# Shaping a Nanobody Against a Pilus Assembly Protein

A histidine flanked by acidic side chains marks one helix of our target, a pilus assembly protein from Hyphomicrobiales. Beside it lie a hydrophobic patch and the backbone of a strand. Every structure and outcome discussed here comes from computer prediction, and none has been tested in the laboratory.

Target sequence: MRNATITAFARSTHGTSAVEFALLSPLYFLLMAGMAAYGLYLGTSHSLQQVAADAARAAIAGLSADERHEIALDYVAANAGTYPLIEAEHLTVGARDGEAGRFVVSLDYDARSLPIWNLFDGLPLPQVTIVRRAAIRIGGF

Starting nanobody: DVQLQASGGGSVQAGGSLRLSCVASQNVFYLASIGWYRQVPGSQRERVALIWNRSTDYAGSVEGRFTISRDNAKNSIYLQMNNLKPEDSAVYYCRAKRDSEYWGQGTQVTVSS

Structure prediction before any mutation:
Amino acid sequence: MRNATITAFARSTHGTSAVEFALLSPLYFLLMAGMAAYGLYLGTSHSLQQVAADAARAAIAGLSADERHEIALDYVAANAGTYPLIEAEHLTVGARDGEAGRFVVSLDYDARSLPIWNLFDGLPLPQVTIVRRAAIRIGGF
Amino acid sequence: DVQLQASGGGSVQAGGSLRLSCVASQNVFYLASIGWYRQVPGSQRERVALIWNRSTDYAGSVEGRFTISRDNAKNSIYLQMNNLKPEDSAVYYCRAKRDSEYWGQGTQVTVSS
Repeated sequence: MRNATITAFARSTHGTSAVEFALLSPLYFLLMAGMAAYGLYLGTSHSLQQVAADAARAAIAGLSADERHEIALDYVAANAGTYPLIEAEHLTVGARDGEAGRFVVSLDYDARSLPIWNLFDGLPLPQVTIVRRAAIRIGGF
Repeated sequence: DVQLQASGGGSVQAGGSLRLSCVASQNVFYLASIGWYRQVPGSQRERVALIWNRSTDYAGSVEGRFTISRDNAKNSIYLQMNNLKPEDSAVYYCRAKRDSEYWGQGTQVTVSS
């Protein structure tokens, strides 16, 4: 009686733990994959912000709106591919003079290649196009 | 070695149209900042239009009249110039820049009033 009870209790406890692990393991993998995918999305967004900011800073050297636009586009063309998580061929750049003497660089990134979109149907997902802007003041005054 | 060949210049009456072409000897246009510049003798070159990937940017003086486009299959870029004015008369150069900067020899555009 005692050996059968201990064996049943040990198998029941061990089997319950094994079944619980088997049921929870797919969930843990899905959560880890989801966190990794969102991490890549956020990392891409951060890199886009850095590119926009760096392009805007480079454009300070421009003496006219046309020159600032040229510098910004040339900066992005030469450098965007060196930033982490960015594929230059998915990138669209715009430059404009903003209000109050500000110069604005806008980046639109087609993020369809990121794994976040292919993980699960029905997840609340961010926009496929990631938009980032950087503004800088023109002139010394 | 990379060579850019610009063509399509000529003389036209004010209000007319021209189409400039720039052909590369190698595929240098992929992800390069590509553009048209113009220069009147004694002045600095000025940017007319740029194209990079899917992005375009135009000088204020030509916006709405000029259109830059690209044909990757022919290693070519184009500048369609409409409603030309005498102040558009210049030598037009194409440029490609990514890691290195390449210039064409230029083509003369003359707009008479």

Numbering runs sequentially along each chain rather than by an antibody scheme.

At the start, the binder's CDR2 loop sets Trp52 against the target's Val76, Ala77, Ala88, Leu91 and Val93, while its Asn53, Arg54 and Ser55 hydrogen-bond to target backbone. The binder's Arg47 and Arg95 face the acidic helix. Each mutant is made from, and compared with, the best design so far, called the parent.

## 1. Y30F, S33D, R95S

What happens when Y30F and S33D in CDR1 join R95S in CDR3?

Prediction: A large loss, with no reliable pose. In the parent, Tyr30 hydrogen-bonds to target Glu89, Ser33 to Asp74, and Arg95 forms salt bridges with Glu70 and Asp74. Removing a positive charge while adding a negative one probably suits this acidic helix poorly.

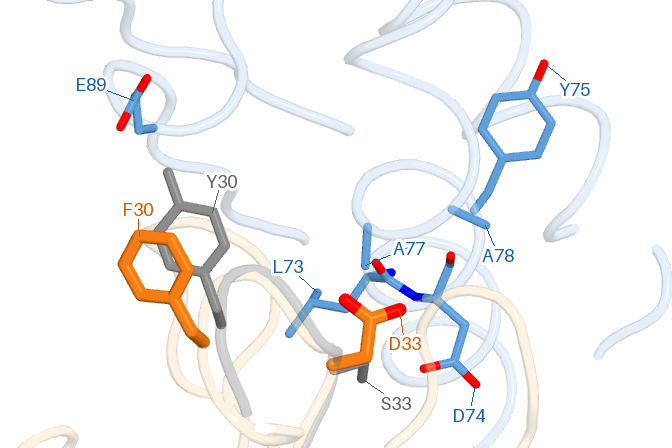
Y30F and S33D overlaid on the parent's pose near target Asp74 and Glu89, with old side chains gray, new ones orange and target residues blue. These views use one predicted model apiece and draw its polar contacts as dashes; only those that persist from model to model count as bonds in the text.

## 2. L50V, R54Q, D57N

How does CDR2 respond to L50V, R54Q and D57N?

Prediction: The mutant scores below the parent. The shorter Val50 keeps target Leu73 but loses Glu70, and Gln54 only grazes Thr92, giving up arginine's hydrogen bonds to the Glu89 and His90 backbone. Asn57 still bonds to target His69, and Trp52 gains Leu73, so positions 50 and 54 are the likelier causes.

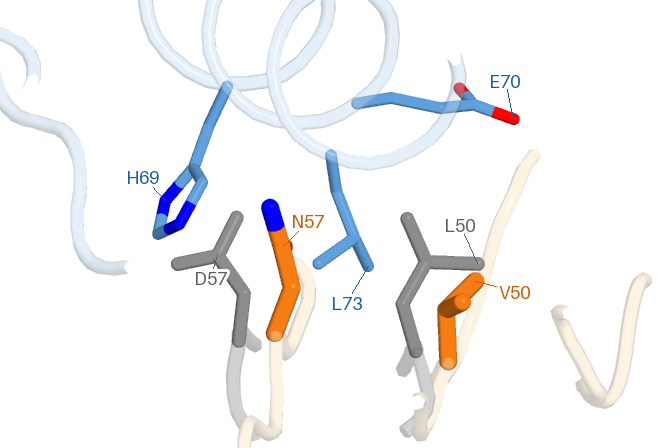
D57N and L50V beside target His69, Glu70 and Leu73.

## 3. Y30H, W52V, R95Y

What about a change in each loop: Y30H, W52V and R95Y?

Prediction: The calculation strongly disfavors it and finds no dependable placement. Valine probably cannot span the hydrophobic patch that Trp52 covers, and tyrosine lacks the charge behind Arg95's salt bridges. The individual costs cannot be separated.

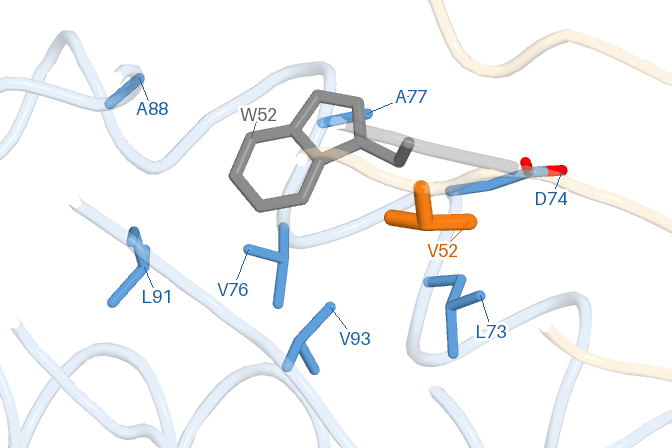
W52V overlaid on the parent's pose among target Val76, Ala77, Leu91 and Val93.

## 4. S33T, N53S, D57L

Where do S33T in CDR1 and N53S and D57L in CDR2 take us?

Prediction: The modelled interaction gets stronger, and this mutant becomes the parent. Ser53 keeps asparagine's hydrogen bonds to the target backbone at Ala88, Glu89 and Leu91. Leu57 exchanges a hydrogen bond to target His69 for packing against His69 and Glu70, while Thr33 loses the bond to Asp74.

Elsewhere, the binder's Arg47 gains a salt bridge to Glu70 but sheds some contact with Asp66, its Trp52 reaches Leu73, and its Arg54 bonds backbone to backbone with Leu91. The benefit may lie in this wider adjustment.

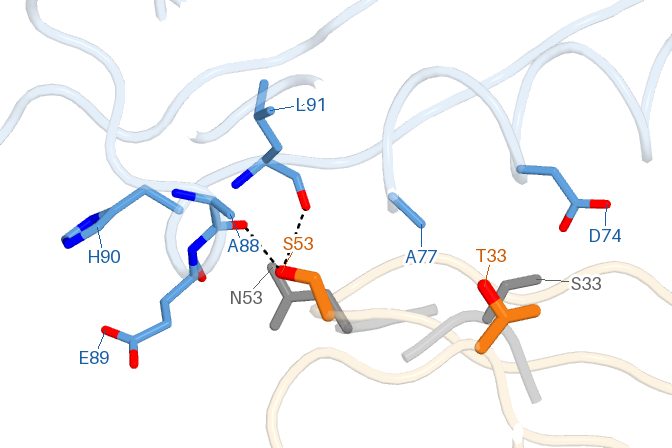
N53S and S33T with target Asp74, Ala88, Glu89 and Leu91.

## 5. Y30F, S53K, L57D

Does the new parent gain or lose from Y30F, S53K and L57D?

Prediction: It loses heavily by the score, and the pose becomes uncertain. Phenylalanine lacks the hydroxyl that Tyr30 offers target Glu89, lysine may fit poorly where Ser53 meets target backbone, and aspartate puts a charge where Leu57 touches Glu70. Any of these could contribute.

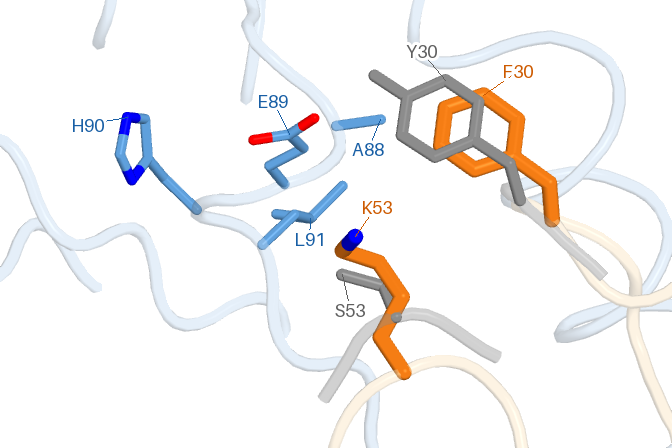
S53K and Y30F near target Ala88, Glu89, His90 and Leu91.

## 6. T33K, W52Y, S53I, S55L

Suppose we combine T33K in CDR1 with W52Y, S53I and S55L in CDR2?

Prediction: The mutant scores far below the parent and cannot be placed with confidence. Isoleucine and leucine cannot make the side-chain hydrogen bonds that Ser53 and Ser55 form with target backbone, the latter at Val93. Tyrosine also offers the hydrophobic patch a smaller ring system, which may add to the cost.

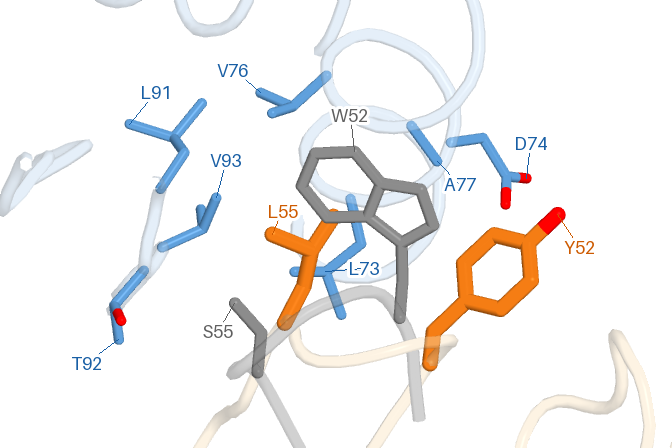
W52Y and S55L near target Leu73, Val76, Leu91 and Val93.

## 7. Y30N, R54S, S55H, L57M

What should we expect from Y30N, R54S, S55H and L57M?

Prediction: A large loss, leaving no settled pose. The parent's Arg54 lies against target His90 and Thr92 and pairs with Asp110, which a short, neutral serine is unlikely to reproduce. Histidine may also crowd the spot where Ser55 meets target Val93.

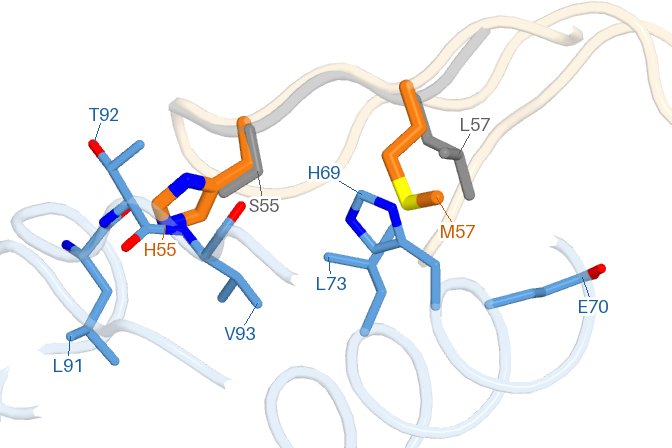
S55H and L57M overlaid on the parent's pose near target His69, Glu70 and Val93.

## 8. V28I

What does V28I, an extra carbon in CDR1, do alone?

Prediction: It is favored by the calculation and is carried forward. Neither valine nor isoleucine touches the target consistently, so the contacts do not explain the gain. An effect on the loop's shape is one possibility.

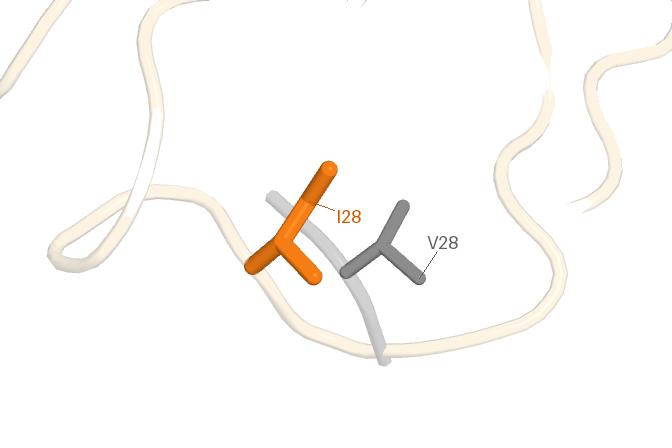
V28I with the old binder overlaid on the new pose and no target residue close enough to draw.

## 9. L57D

And L57D alone, which restores the starting residue in CDR2?

Prediction: The modelled interaction gets much weaker, and no trustworthy pose emerges. Leu57 rests against target His69 and Glu70, so lost packing or repulsion from Glu70 may matter. Yet the starting design accommodates Asp57, which suggests that its cost depends on the surrounding residues.

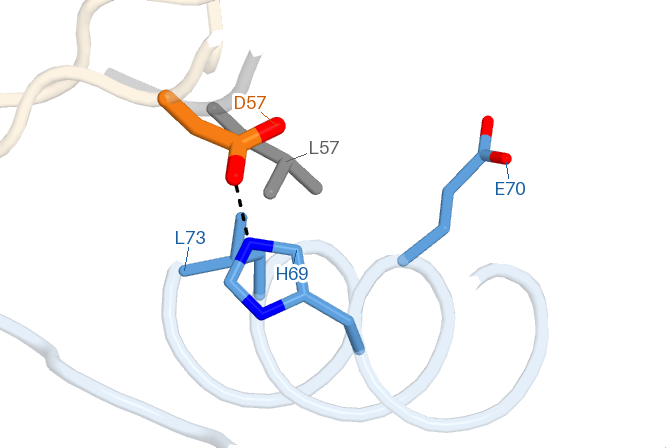
L57D beside target His69, Glu70 and Leu73.

## 10. L31G, T33S, R54G

How do smaller residues fare, with L31G and T33S in CDR1 and R54G in CDR2?

Prediction: They are far inferior by the score, and the placement is unresolved. Leu31 only brushes the target and Thr33 bonds to Asp74 in this parent, whereas Arg54 engages Glu89 through Thr92 and Asp110. Glycine removes that long side chain and may loosen both loops.

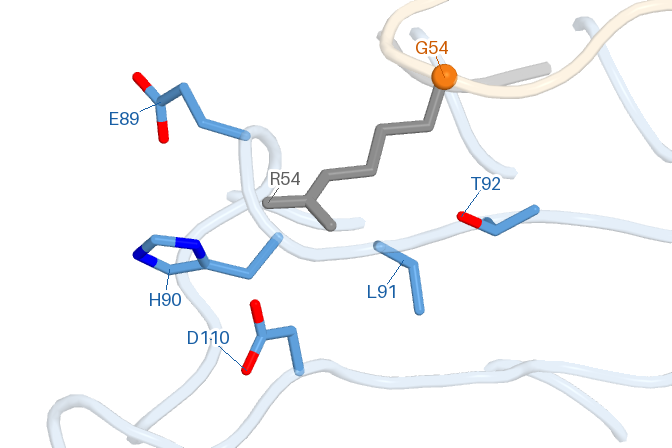
R54G near target Glu89, His90, Thr92 and Asp110.

## 11. S53N, R54K, L57D

What if S53N and R54K accompany L57D?

Prediction: The result is a large loss, though a pose is retained. Asn53 bonds to target backbone and Asp57 to His69, but Lys54 merely skims Thr92, without arginine's hydrogen bonds or its salt bridge to Asp110. The binder's Tyr30 and Trp52 also lose packing against Glu89 and Leu73, respectively. The new polar contacts apparently do not compensate.

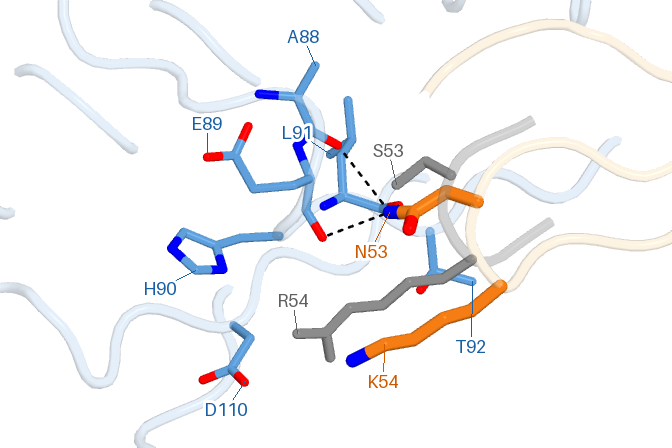
S53N and R54K with target Ala88, Glu89, Thr92 and Asp110.

## 12. S53R, R54G, L57D, K97F

How does the balance shift with S53R, R54G and L57D, plus K97F in CDR3?

Prediction: The calculation heavily disfavors this mutant and gives no clear pose. It replaces Ser53 and Arg54, which bond to target backbone, along with Leu57 and Lys97, which lean on the helix, the latter at Asp74. With so much altered, no single cause can be identified.

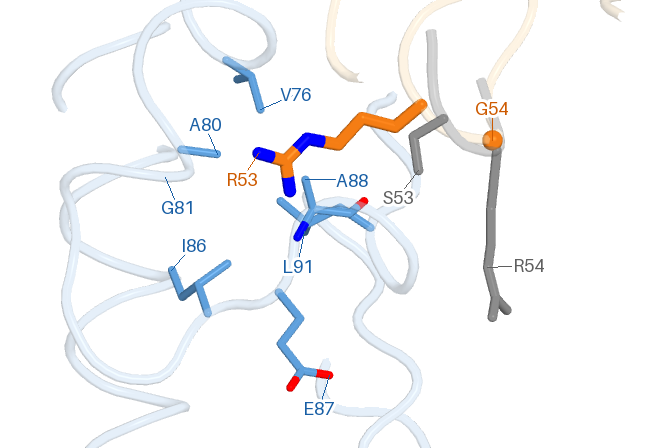
R54G and S53R overlaid on the parent's pose near target Ile86, Glu87, Ala88 and Leu91.

## 13. S53Y, R54H, S55Y

What comes of a row of aromatic rings in CDR2, through S53Y, R54H and S55Y?

Prediction: A much weaker modelled interaction, without a credible pose. The parent's small serines hydrogen-bond to target backbone at Ala88, Leu91 and Val93, with Arg54 between them. Consecutive rings may be too bulky for so close an approach.

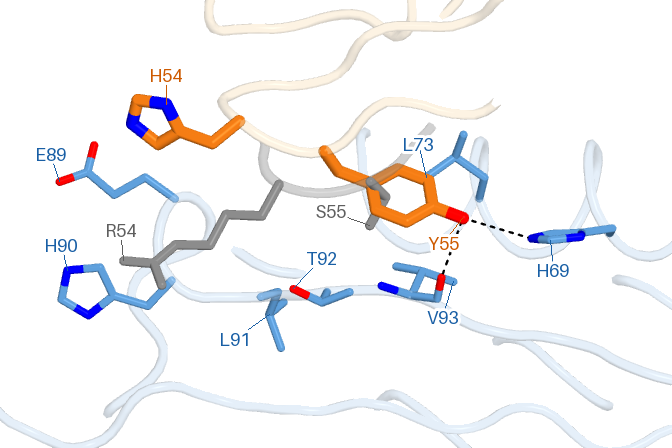
S55Y and R54H near target His90, Leu91, Thr92 and Val93.

## 14. Y30N, L57H, R95N

Do Y30N, L57H and R95N, spread across the loops, help or hurt?

Prediction: This mutant scores far below the parent, and its position is uncertain. It replaces Tyr30, which lies on target Glu89, and Leu57, which lies on His69 and Glu70. Neutral Asn95 cannot form salt bridges with target Glu70 and Asp74, a plausible part of the loss.

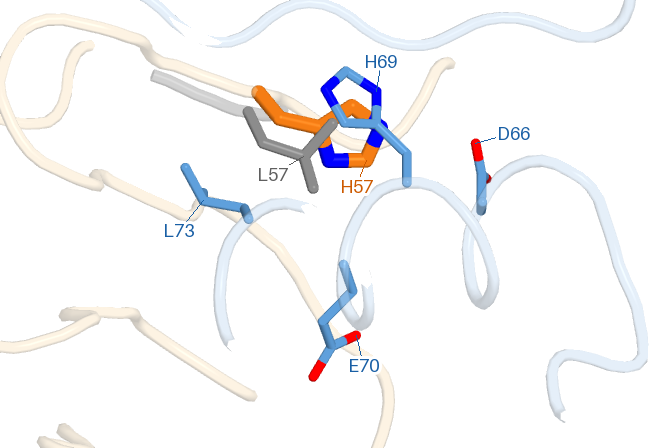
L57H overlaid on the parent's pose near target Asp66, His69 and Glu70.

## 15. S53L, R54K, T56I, L57D

What follows from S53L, R54K, T56I and L57D, all in CDR2?

Prediction: A gain, making this mutant the parent. Leu53 trades serine's backbone hydrogen bonds for nonpolar contact with target Ala88, Lys54 touches the target only lightly, and Asp57 bonds to His69. Ile56, like threonine before it, makes no lasting contact. The binder's Arg47 moves from Glu70 toward Asp66, which its Glu46 also approaches.

Mutant 11 differs only in having Asn53 and Thr56. Leu53, Ile56 or both therefore make the difference, perhaps through hydrophobic packing or loop shape.

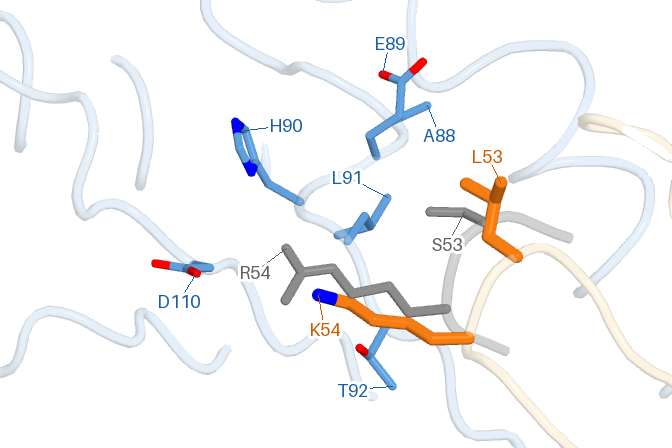
R54K and S53L with target Ala88, Glu89, His90 and Asp110.

## 16. T33S, L53N, K54G, K97L

How does this parent take T33S, L53N, K54G and K97L?

Prediction: The mutant is far inferior by the score and has no well-defined pose. Lys54 and Lys97 make only glancing contact, so their direct interactions explain little. Likelier causes are glycine's flexibility or reduced packing where Thr33 meets target Asp74 and Leu53 meets Ala88.

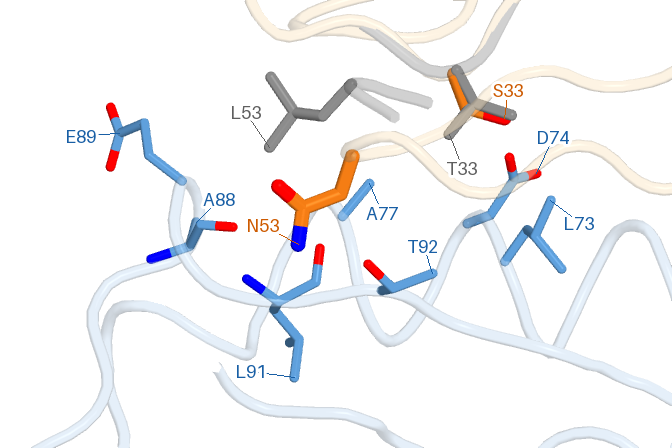
T33S and L53N overlaid on the parent's pose near target Asp74, Ala88 and Glu89.

## 17. T33A, L50G, S55T

What is the effect of T33A in CDR1 with L50G and S55T in CDR2?

Prediction: The modelled interaction weakens sharply, with no firm placement. Alanine removes Thr33's hydroxyl, which bonds to target Asp74, and glycine removes the Leu50 side chain that covers Glu70 and Leu73. These seem costlier than Thr55, which keeps a hydroxyl, though its methyl could crowd target Val93.

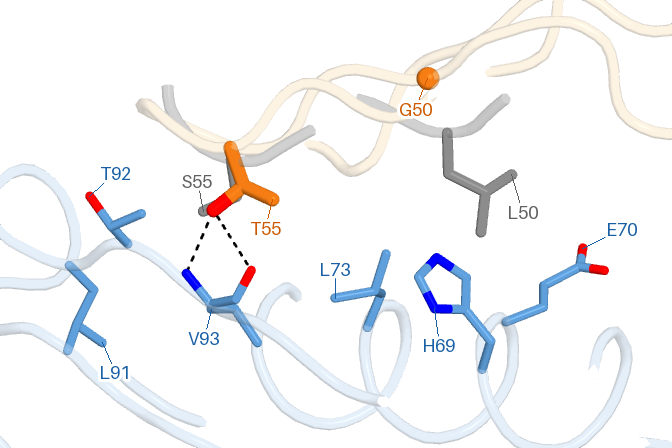
S55T and L50G near target Glu70, Leu73 and Val93.

## 18. L53R, D57Y, K97Y

Where do L53R and D57Y in CDR2 and K97Y in CDR3 leave us?

Prediction: The mutant scores far below the parent, in a shifted pose. Arg53 bonds to target backbone at Ala88 and Glu89, and Tyr97 rests on Asp74. However, Tyr57 touches target His69 without aspartate's hydrogen bond, and the binder's Arg47 loses its backbone bond to Asp66 and its contact with His69. The added contacts seem not to repay that disturbance.

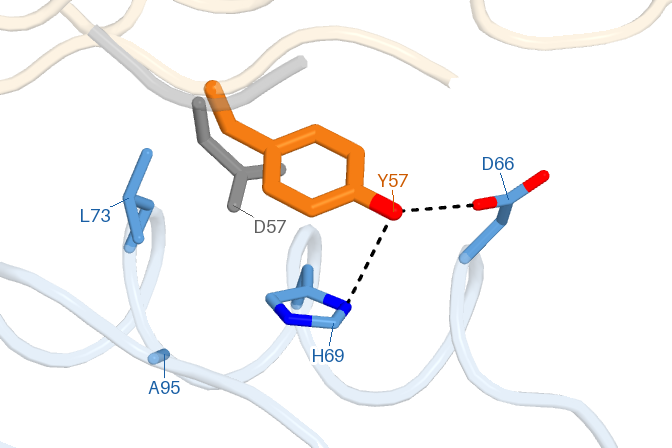
D57Y among target Asp66, His69, Leu73 and Ala95.

## What does this target want from a binder?

The best design is mutant 15, which scores far above the start and has a confidently predicted interface. It carries V28I, S33T, N53L, R54K and T56I, with position 57 back at aspartate.

Final sequence: DVQLQASGGGSVQAGGSLRLSCVASQNIFYLATIGWYRQVPGSQRERVALIWLKSIDYAGSVEGRFTISRDNAKNSIYLQMNNLKPEDSAVYYCRAKRDSEYWGQGTQVTVSS

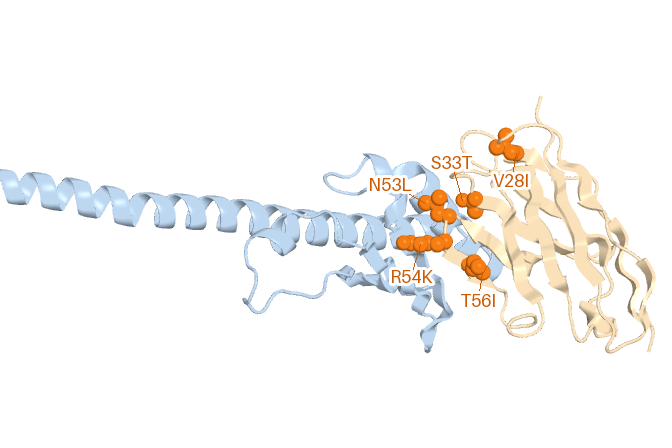
The whole final complex, with the target pale blue, the binder pale orange and side chains that differ from the start as orange spheres.

The predictions favor a large aromatic residue on the hydrophobic patch. The binder's Trp52 fills that role, flanked by Leu50 on target Leu73 and Leu53 on Ala88. Along the acidic helix they favor positive charge, with binder Arg47 meeting Asp66 and Arg95 meeting Glu70 and Asp74. Hydroxyl groups complete the interface: binder Tyr30 bonds to target Glu89, Thr33 to Asp74, Tyr37 to Glu70 and Ser55 to the Val93 backbone. These preferences are inferred from contacts and combined changes, since none of these positions is tested alone.

Other positions depend on context. The binder's Asp57 bonds to the helix's His69 in the best design, yet is strongly disfavored as a lone change in an earlier parent. Lysine can serve at 54 alongside Leu53 and Ile56, and Ile28 helps without steady contact.

The calculation disfavors combinations that shrink Leu50 or Trp52, remove Arg95, put glycine at 54 or add bulk at 55. It favors keeping the hydrophobic centre and its charged partners intact, with changes in CDR2 judged together.